# Designing a nanobody against the copper chaperone PCu(A)C

The target was the copper chaperone PCu(A)C from Arenimonas: MLAGYALLRNRCATPQSVRSVASQDFAATTMHETLVENGVSRMREVAAVTIPAGGIATFQPGGRHLMLMRPKRALHTGDRVVLRFKLVDGREVRADFVIREQAPK

The starting nanobody, numbered sequentially along its chain, was: QVQLVESGGGLVQAGGSLRLSCAASGFTFSNAITGWYRQAPGKEREFVAAIDSSDGSTYYADSVKGRFTISRDNAKNTVYLQMNSLKPEDTAVYYCAVYTYTSYDLILSGPYWGQGTQVTVSS

Co-folded model of the target and the binder:
């Protein structure tokens, strides 16, 4: 299981929403966010990530992340995987990700 | 390959100012979104600010708006974070992060992280 991180940039005048993520290299991919309730952090799967008009949405440690589960092949540092983000409006956006060591803590 | 080097951290009294720098090698900031994140001991890394070098757009966390300013110098391949009116709760390791455009698509690849620079604000 890998964590995926990215920045989503919306140049459009209307909000854009990502409803799902897929990859031929993983059996399952989901989007998650950290919730802080009464000072306690926990993770929750989210159905969509909305990028404000002209704004950004980030995936980073301690915030939102992609869960990339059950790799279909051996993956090593430096390997490239393709993720496909499906928007609520039906568009699909391709993004190349590079397998890397865990981010610093 | 891509390397990011933060500098400008240190010890400062509350109400003071610091300017952080993030210098890049192995690529140019002109077609990237560069940001600052921070991580206090025992806390999760949090977004601070970002600048889109392609069009100059800036983004700030609510906790720093009005006190911090992100800027860029493309000729020096460097991004700056001017931190004013510092508070003890700003104490953290500050990380530079860069996301690179893969095309004109909405998704940027990254982040590539720097090693971090310590900022300590004493009361």
């Amino acid at each position: 299981m890998l964590a995926g991180y990215a920045l989503l940039r919306n140049r459009c005048a209307t909000p854009q929403s990502v409803r799902s993520v897929a990859s031929q290299d993983f059996a399952a991919t989901t989007m998650h966010e950290t919730l802080v309730e009464n000072g306690v952090s926990r993770m929750r799967e989210v159905a969509a990530v909305t990028i404000p008009a002209g704004g950004i949405a980030t995936f980073q440690p301690g915030g939102r992340h992609l869960m990339l589960m059950r790799p279909k092949r051996a993956l090593h540092t430096g390997d490239r995987v393709v993720l496909r983000f499906k928007l609520v409006d039906g568009r699909e956006v391709r993004a190349d990700f590079v397998i890397r060591e865990q981010a610093p803590k | 390959q891509v390397q990011l080097v933060e500098s400008g951290g240190g010890l400062v009294q509350a109400g003071g100012s610091l300017r952080l720098s993030c210098a890049a090698s192995g690529f140019t900031f002109s077609n990237a979104i560069t940001g600052w994140y921070r991580q206090a001991p025992g806390k999760e890394r949090e977004f601070v600010a970002a600048i889109d070098s392609s069009d100059g757009s800036t983004y700030y966390a609510d906790s720093v708006k009005g006190r911090f300013t992100i800027s860029r110098d493309n000729a020096k391949n460097t991004v700056y974070l001017q931190m004013n009116s510092l508070k003890p709760e700003d104490t953290a390791v500050y990380y530079c992060a860069v996301y690179t455009y893969t095309s004109y698509d909405l998704i940027l690849s990254g982040p590539y992280w720097g090693q971090g620079t310590q900022v300590t604000v004493s009361s």

All structures and binding changes here came from computation, and none was observed experimentally.

## CDR3 and the acids of CDR2

The first design combined Y99A and L106I in CDR3. The binder's Tyr99 lay against target Ala6 and Leu7, while Leu106 paired its backbone with target Arg9 and touched Val93. With these mutations, predicted affinity decreased. No reliable placement emerged, perhaps because alanine could not replace the ring, though either change could have been responsible.

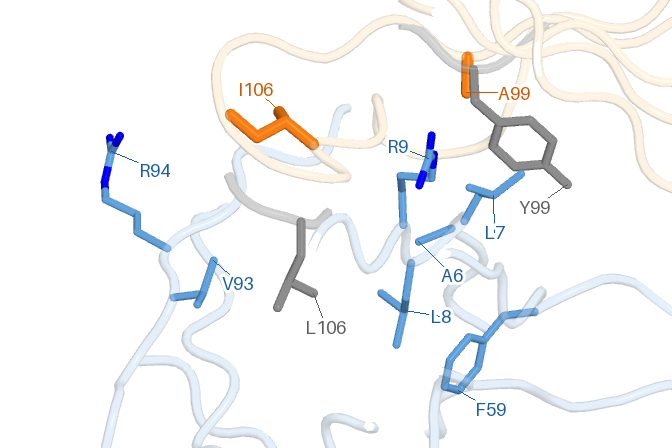
Y99A and L106I near target Ala6, Leu7, Arg9 and Val93, with old side chains gray, new ones orange and target residues blue. Throughout, dashed lines are the polar contacts of just the one model drawn; a bond that most other predictions lack is treated as absent in the text.

D52K altered a CDR2 aspartate that formed salt bridges with target Arg9 and Arg11. The predicted effect on binding was a large reduction. The complex could not be modelled with confidence, probably because lysine replaced attraction to the arginines with repulsion.

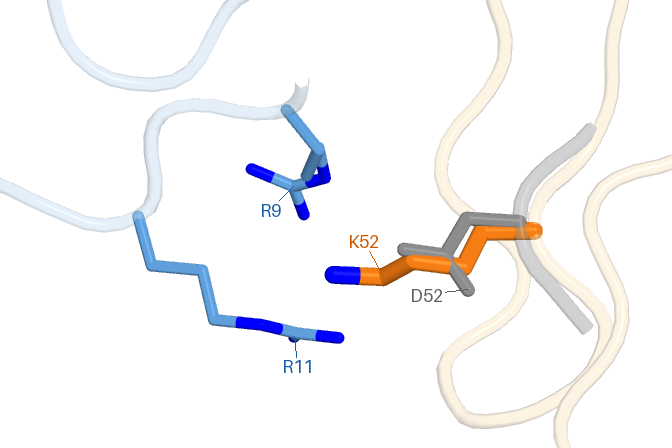
D52K beside target Arg9 and Arg11.

D105N neutralized a CDR3 residue with no lasting target contact. With it, the binder was expected to track the best design so far, still the starting one, closely. Asparagine found no partner either, suggesting that the charge mattered little in this setting, and it was not kept.

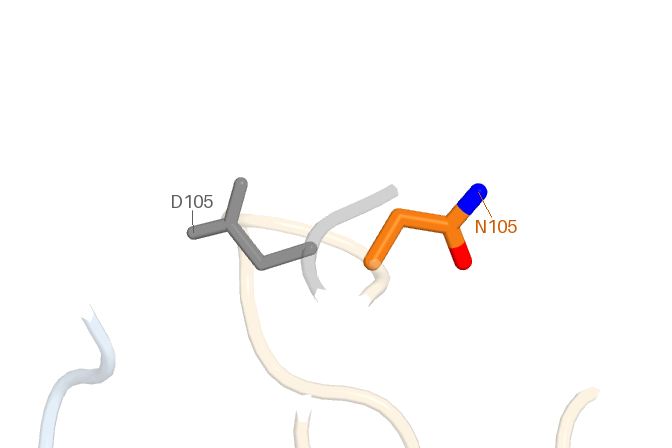
D105N, with no target residue near enough to draw.

Y104N replaced the neighboring tyrosine, which also lacked a stable contact. Predicted binding by this variant far surpassed that of the starting design. Asn104 rested against target Val93 and hydrogen-bonded to the backbone of Arg94. Target Arg9 changed partners, losing its salt bridge to the binder's Asp55 and its hydrogen bond to Tyr59, while gaining both kinds of bond with Asp105. A short amide probably suited the target's exposed strand backbone better than a bulky ring. Y104N was carried forward.

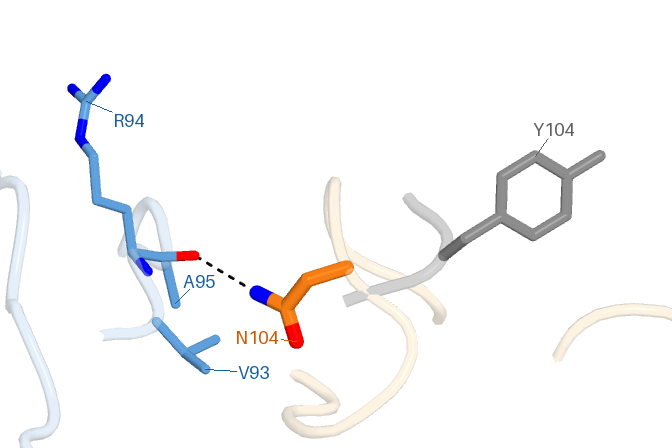
Y104N beside target Val93, Arg94 and Ala95.

## Around the target strand from Ala6 to Arg9

Y99M changed only the binder's ring over target Ala6 and Leu7. Modelled binding suffered greatly, and the binder's position became uncertain. Since methionine is also hydrophobic, the site seemed to need something more specific, perhaps a flat, rigid surface.

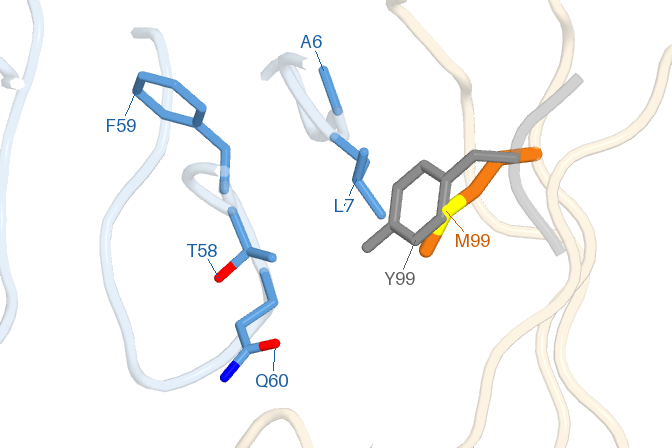
Y99M near target Ala6, Leu7 and Phe59.

The next design carried Y59R, L108R and G110F. The binder's Tyr59 lay against target Gly55 and Ile56. Leu108 paired its backbone with target Leu7 and touched Leu7 and Arg9, while Gly110 grazed target Tyr5, Ala6 and Arg100. Predicted affinity fell sharply, and no dependable complex was found. The added arginines may have been repelled by target Arg9, or phenylalanine may not have fitted the glycine's space.

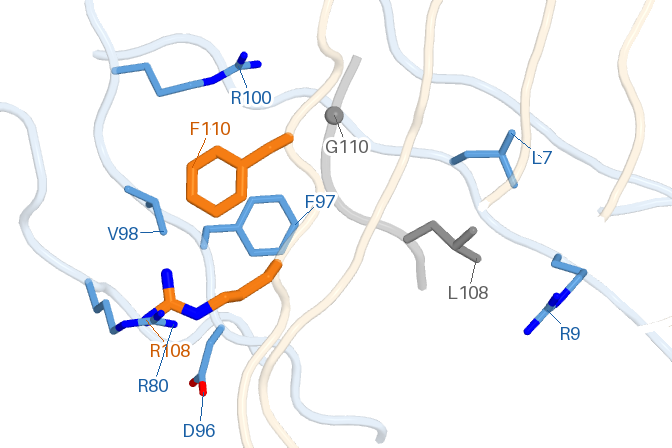
L108R and G110F near target Leu7, Arg9, Phe97 and Arg100.

I33Q, D55E and L106N came together. The binder's Ile33 touched target Leu7, Asp55 formed a salt bridge with target Arg11, and Leu106 still met target Arg9 and Val93. The computed effect was a large reduction in binding, with no convincing arrangement of the chains. Placing amides against nonpolar target residues was a plausible cause, though the longer acid could also have contributed.

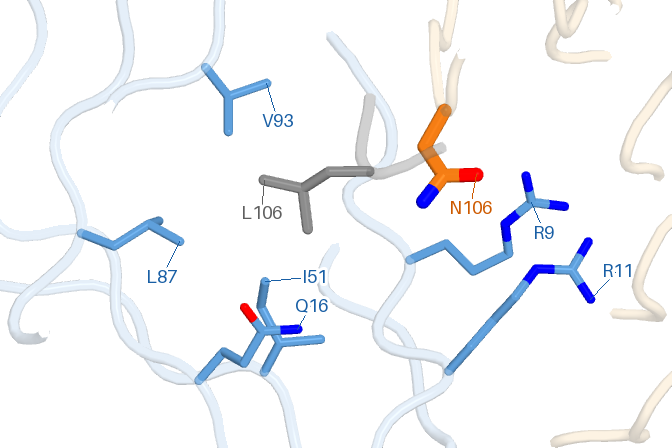
L106N near target Arg9, Leu87 and Val93.

Another design combined A50K, G110Y and P111Q. The binder's Ala50 had no regular partner, Gly110 brushed target Tyr5, Ala6 and Arg100, and Pro111 leaned on Tyr5 while its backbone hydrogen-bonded to Arg100. With these included, the binder was expected to underperform the best design so far by a wide margin. Its placement was unresolved. Losing both glycine and proline may have reshaped the end of CDR3, and lysine added positive charge against an arginine-rich surface.

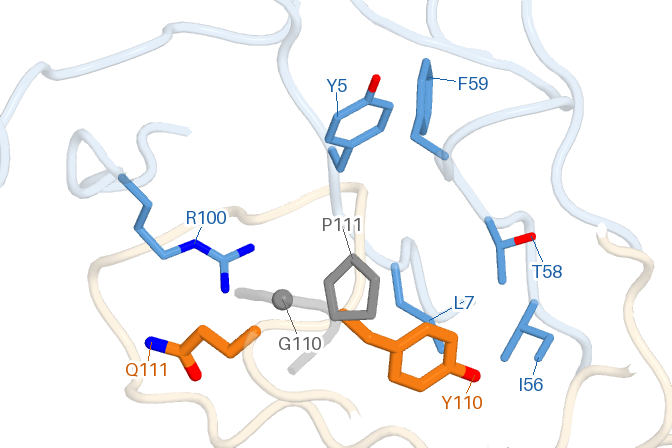
G110Y and P111Q near target Tyr5, Leu7 and Arg100.

## The hydrophobic patch and the flanking arginines

T34I, S57V and I107V followed. The binder's Thr34 and Ser57 made no persistent contacts, whereas Ile107 sat among target Leu8, Phe85, Val93, Ala95 and Phe97. Predicted binding by this variant surpassed that of the best design so far. Val107 kept these neighbors except Val93, Val57 skimmed target Arg9, and Ile34 stayed clear of the target. Arg9 regained its bonds to the binder's Asp55 and Tyr59 and touched Ile33, while Asp105 lost its bonds to target Arg9 and Arg11. Branched side chains favor strands and may have steadied the binder, but the gain could not be assigned to one mutation. All three were retained.

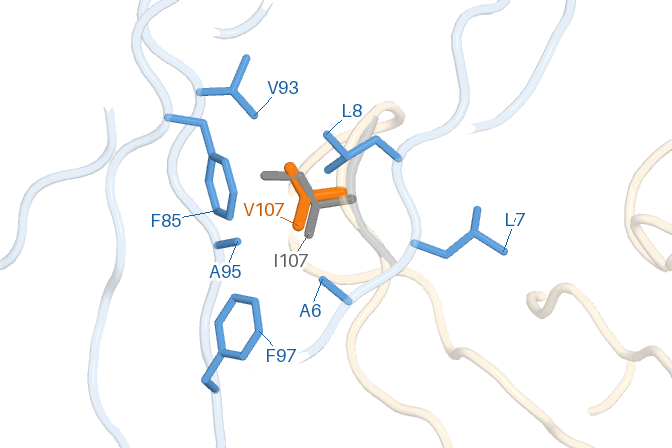
I107V among target Leu8, Phe85, Val93, Ala95 and Phe97.

S103K and Y112D altered a serine that hydrogen-bonded to the backbone of target Arg94 and a tyrosine that lay against target Arg100. Modelled binding suffered. Lys103 held no contact, although Asp112 formed a salt bridge with Arg100. That ion pair apparently did not make up for the lost hydrogen bond and ring contact.

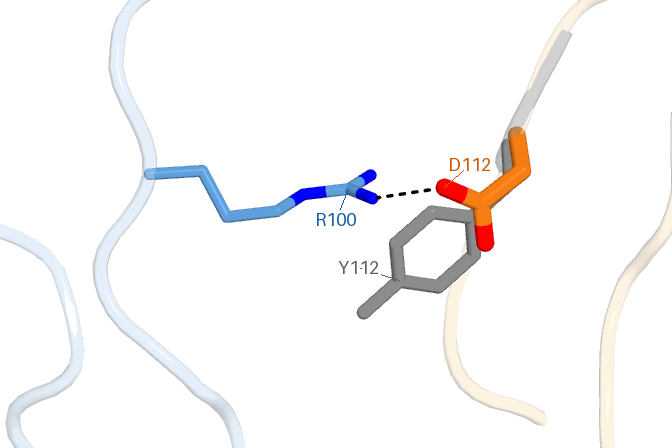
Y112D beside target Arg100.

I33Y, D52Y and D55E were tested together. The binder's Ile33 touched target Leu7 and Arg9, and both aspartates formed salt bridges with Arg9 and Arg11. Predicted affinity dropped steeply. Tyr33 met target Leu7 and Ile56, Tyr52 hydrogen-bonded to Arg9, and Glu55 paired only with Arg9. The binder's Tyr99 gained a hydrogen bond to the backbone of target Phe59, but framework contacts with target Ile56 and Gly62 vanished, as did the bond from the binder's Tyr59 to Arg9. Leaving Arg11 without these acids was probably part of the cost.

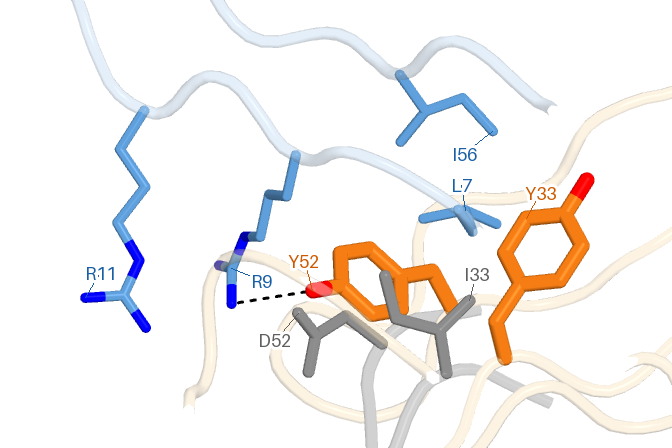
I33Y and D52Y near target Leu7, Arg9, Arg11 and Ile56.

D52S and P111L replaced the aspartate bridging target Arg9 and Arg11 and the proline whose backbone bonded to target Arg100. The expected effect was a large loss of binding, and no trustworthy complex emerged. Removing the acid could have sufficed, although leucine may also have loosened the loop.

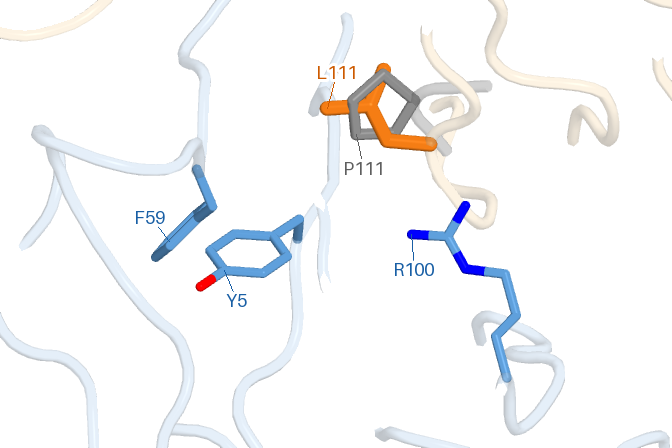
P111L near target Tyr5, Phe59 and Arg100.

## Along the CDR3 loop

N104V, G110M and P111N changed the asparagine at target Val93 and Arg94, together with the glycine and proline near target Arg100. With them, the binder was predicted to fall far short of the best design so far. It found no well-defined position. Valine has no side-chain group for hydrogen bonding, and the other mutations may have disturbed the loop's shape.

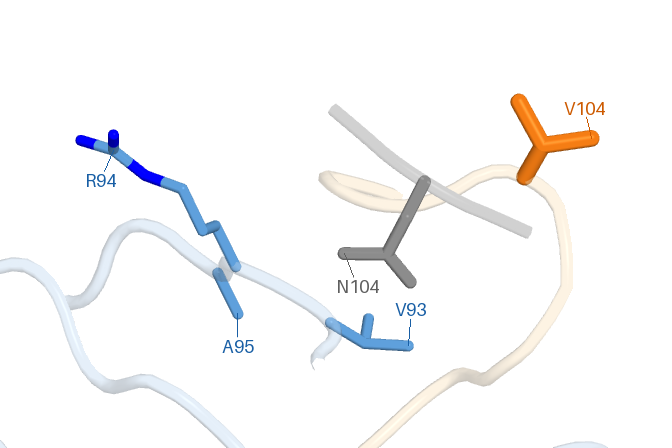
N104V beside target Val93, Arg94 and Ala95.

The next design joined S54Q, V107P and Y112K. The binder's Ser54 lightly touched target Arg11, Val107 occupied the patch around target Leu8 and Phe85, and Tyr112 rested on target Arg100. Computed binding trailed that of the best design so far by a long way, and the model could not place the binder reliably. Proline may have distorted the segment paired with the target strand, while lysine brought a like charge toward Arg100.

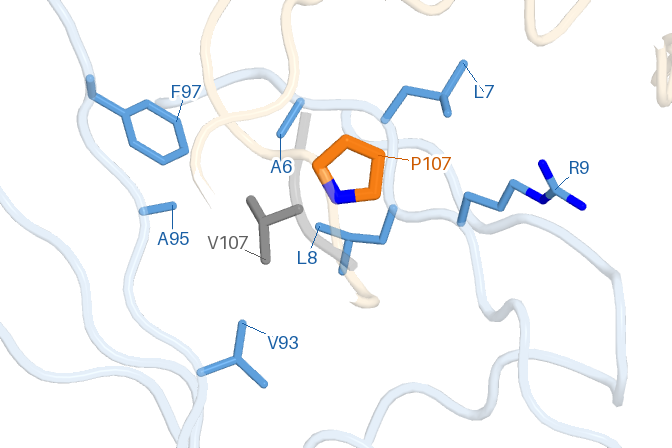
V107P near target Leu8, Ala95 and Phe97.

L108M changed the leucine that touched target Leu7 and paired with its backbone. Predicted binding suffered. Met108 kept both interactions and reached target Arg9, which formed a salt bridge with the binder's Asp105 but released Asp55 and Tyr59. The binder's Tyr101 also lost its hydrogen bond to target Arg11. These exchanges did not clearly explain the decline, though methionine's flexibility may have carried a cost.

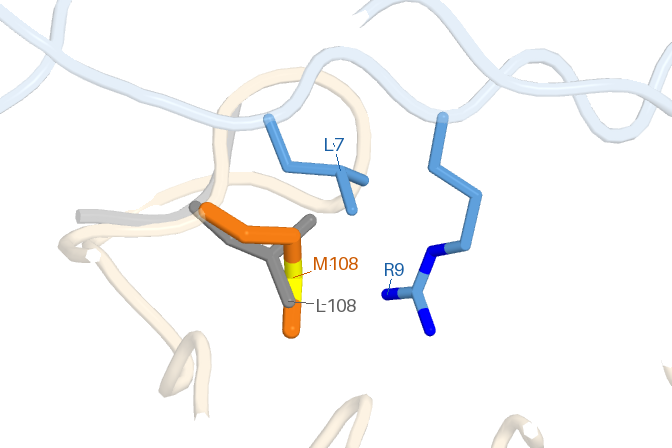
L108M beside target Leu7 and Arg9.

Y101E and L108F replaced that leucine and the tyrosine that hydrogen-bonded to target Arg9 and Arg11. With this pair, predicted affinity increased. Phe108 kept the backbone pairing and lay against Leu7 and Arg9, while Glu101 had no fixed partner. The binder's Asp105 engaged both arginines, Asp55 and Tyr59 let go of Arg9, and Glu44 left target Gly62. Because methionine had reached the same residues, any benefit at position 108 probably came from the ring's shape, although the added negative charge could equally have helped. Both mutations were kept.

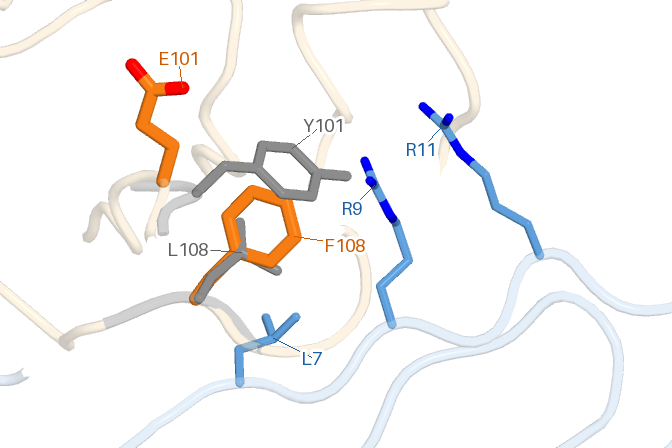
Y101E and L108F near target Leu7, Arg9 and Arg11.

Y99T and F108Y altered the binder's rings over target Ala6 and Leu7 and over Leu7 and Arg9, respectively. The predicted effect was a large reduction in binding. The binder shifted, leaving Thr99 without a contact. Tyr108 gave up its pairing with Leu7, moved toward target Leu8, Ala95 and Phe97, and hydrogen-bonded to the backbone of Asp96. In the framework, Tyr37 lost target Gln60, and Arg45 approached the like-charged target Arg100. Losing Tyr99 was a likely cause, given Y99M, but the new hydroxyl could not be excluded.

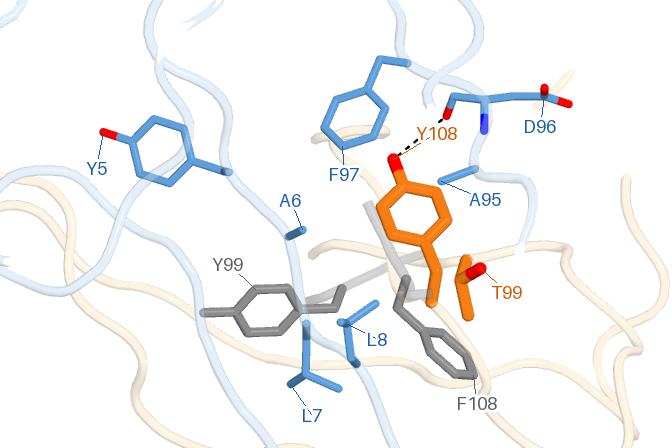
Y99T and F108Y near target Ala6, Leu7, Asp96 and Phe97.

## The interface as a whole

The best design overall carried T34I, S57V, Y101E, Y104N, I107V and L108F. Its interface was modelled with confidence, and it was predicted to bind far better than the starting nanobody.

Its sequence was: QVQLVESGGGLVQAGGSLRLSCAASGFTFSNAIIGWYRQAPGKEREFVAAIDSSDGVTYYADSVKGRFTISRDNAKNTVYLQMNSLKPEDTAVYYCAVYTETSNDLVFSGPYWGQGTQVTVSS

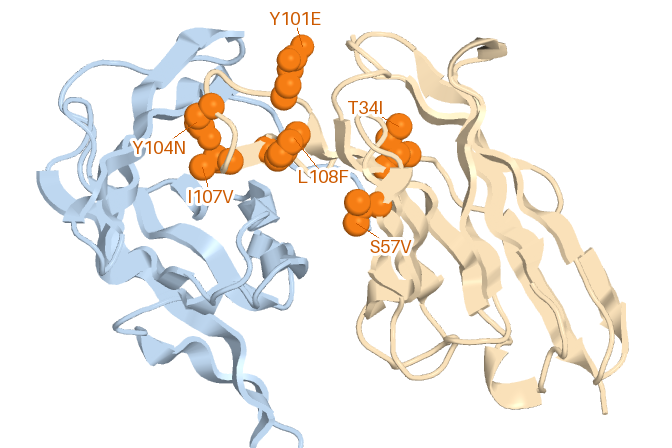
The final complex, with the target pale blue, the binder pale orange and side chains differing from the start as orange spheres.

The predictions favored a CDR3 that paired its backbone with target Ala6, Leu7 and Arg9 through the binder's Gly110, Phe108 and Leu106. Around this pairing, they favored tyrosine at 99, leucine at 106, a branched hydrophobic residue at 107 for the target's Leu8 and Phe85 patch, and phenylalanine, tested only alongside Glu101, at 108. Small polar residues at 103 and especially 104 suited the backbone of target Arg94. Target Arg9 and Arg11 were best met by acids, above all the binder's Asp52, supported by Asp55 and Asp105.

The predictions argued against positive charge near the target's arginines, loss of Tyr99 or Asp52, and methionine at 108. Designs replacing Gly110 or Pro111 also fared poorly, although those mutations were never tested alone.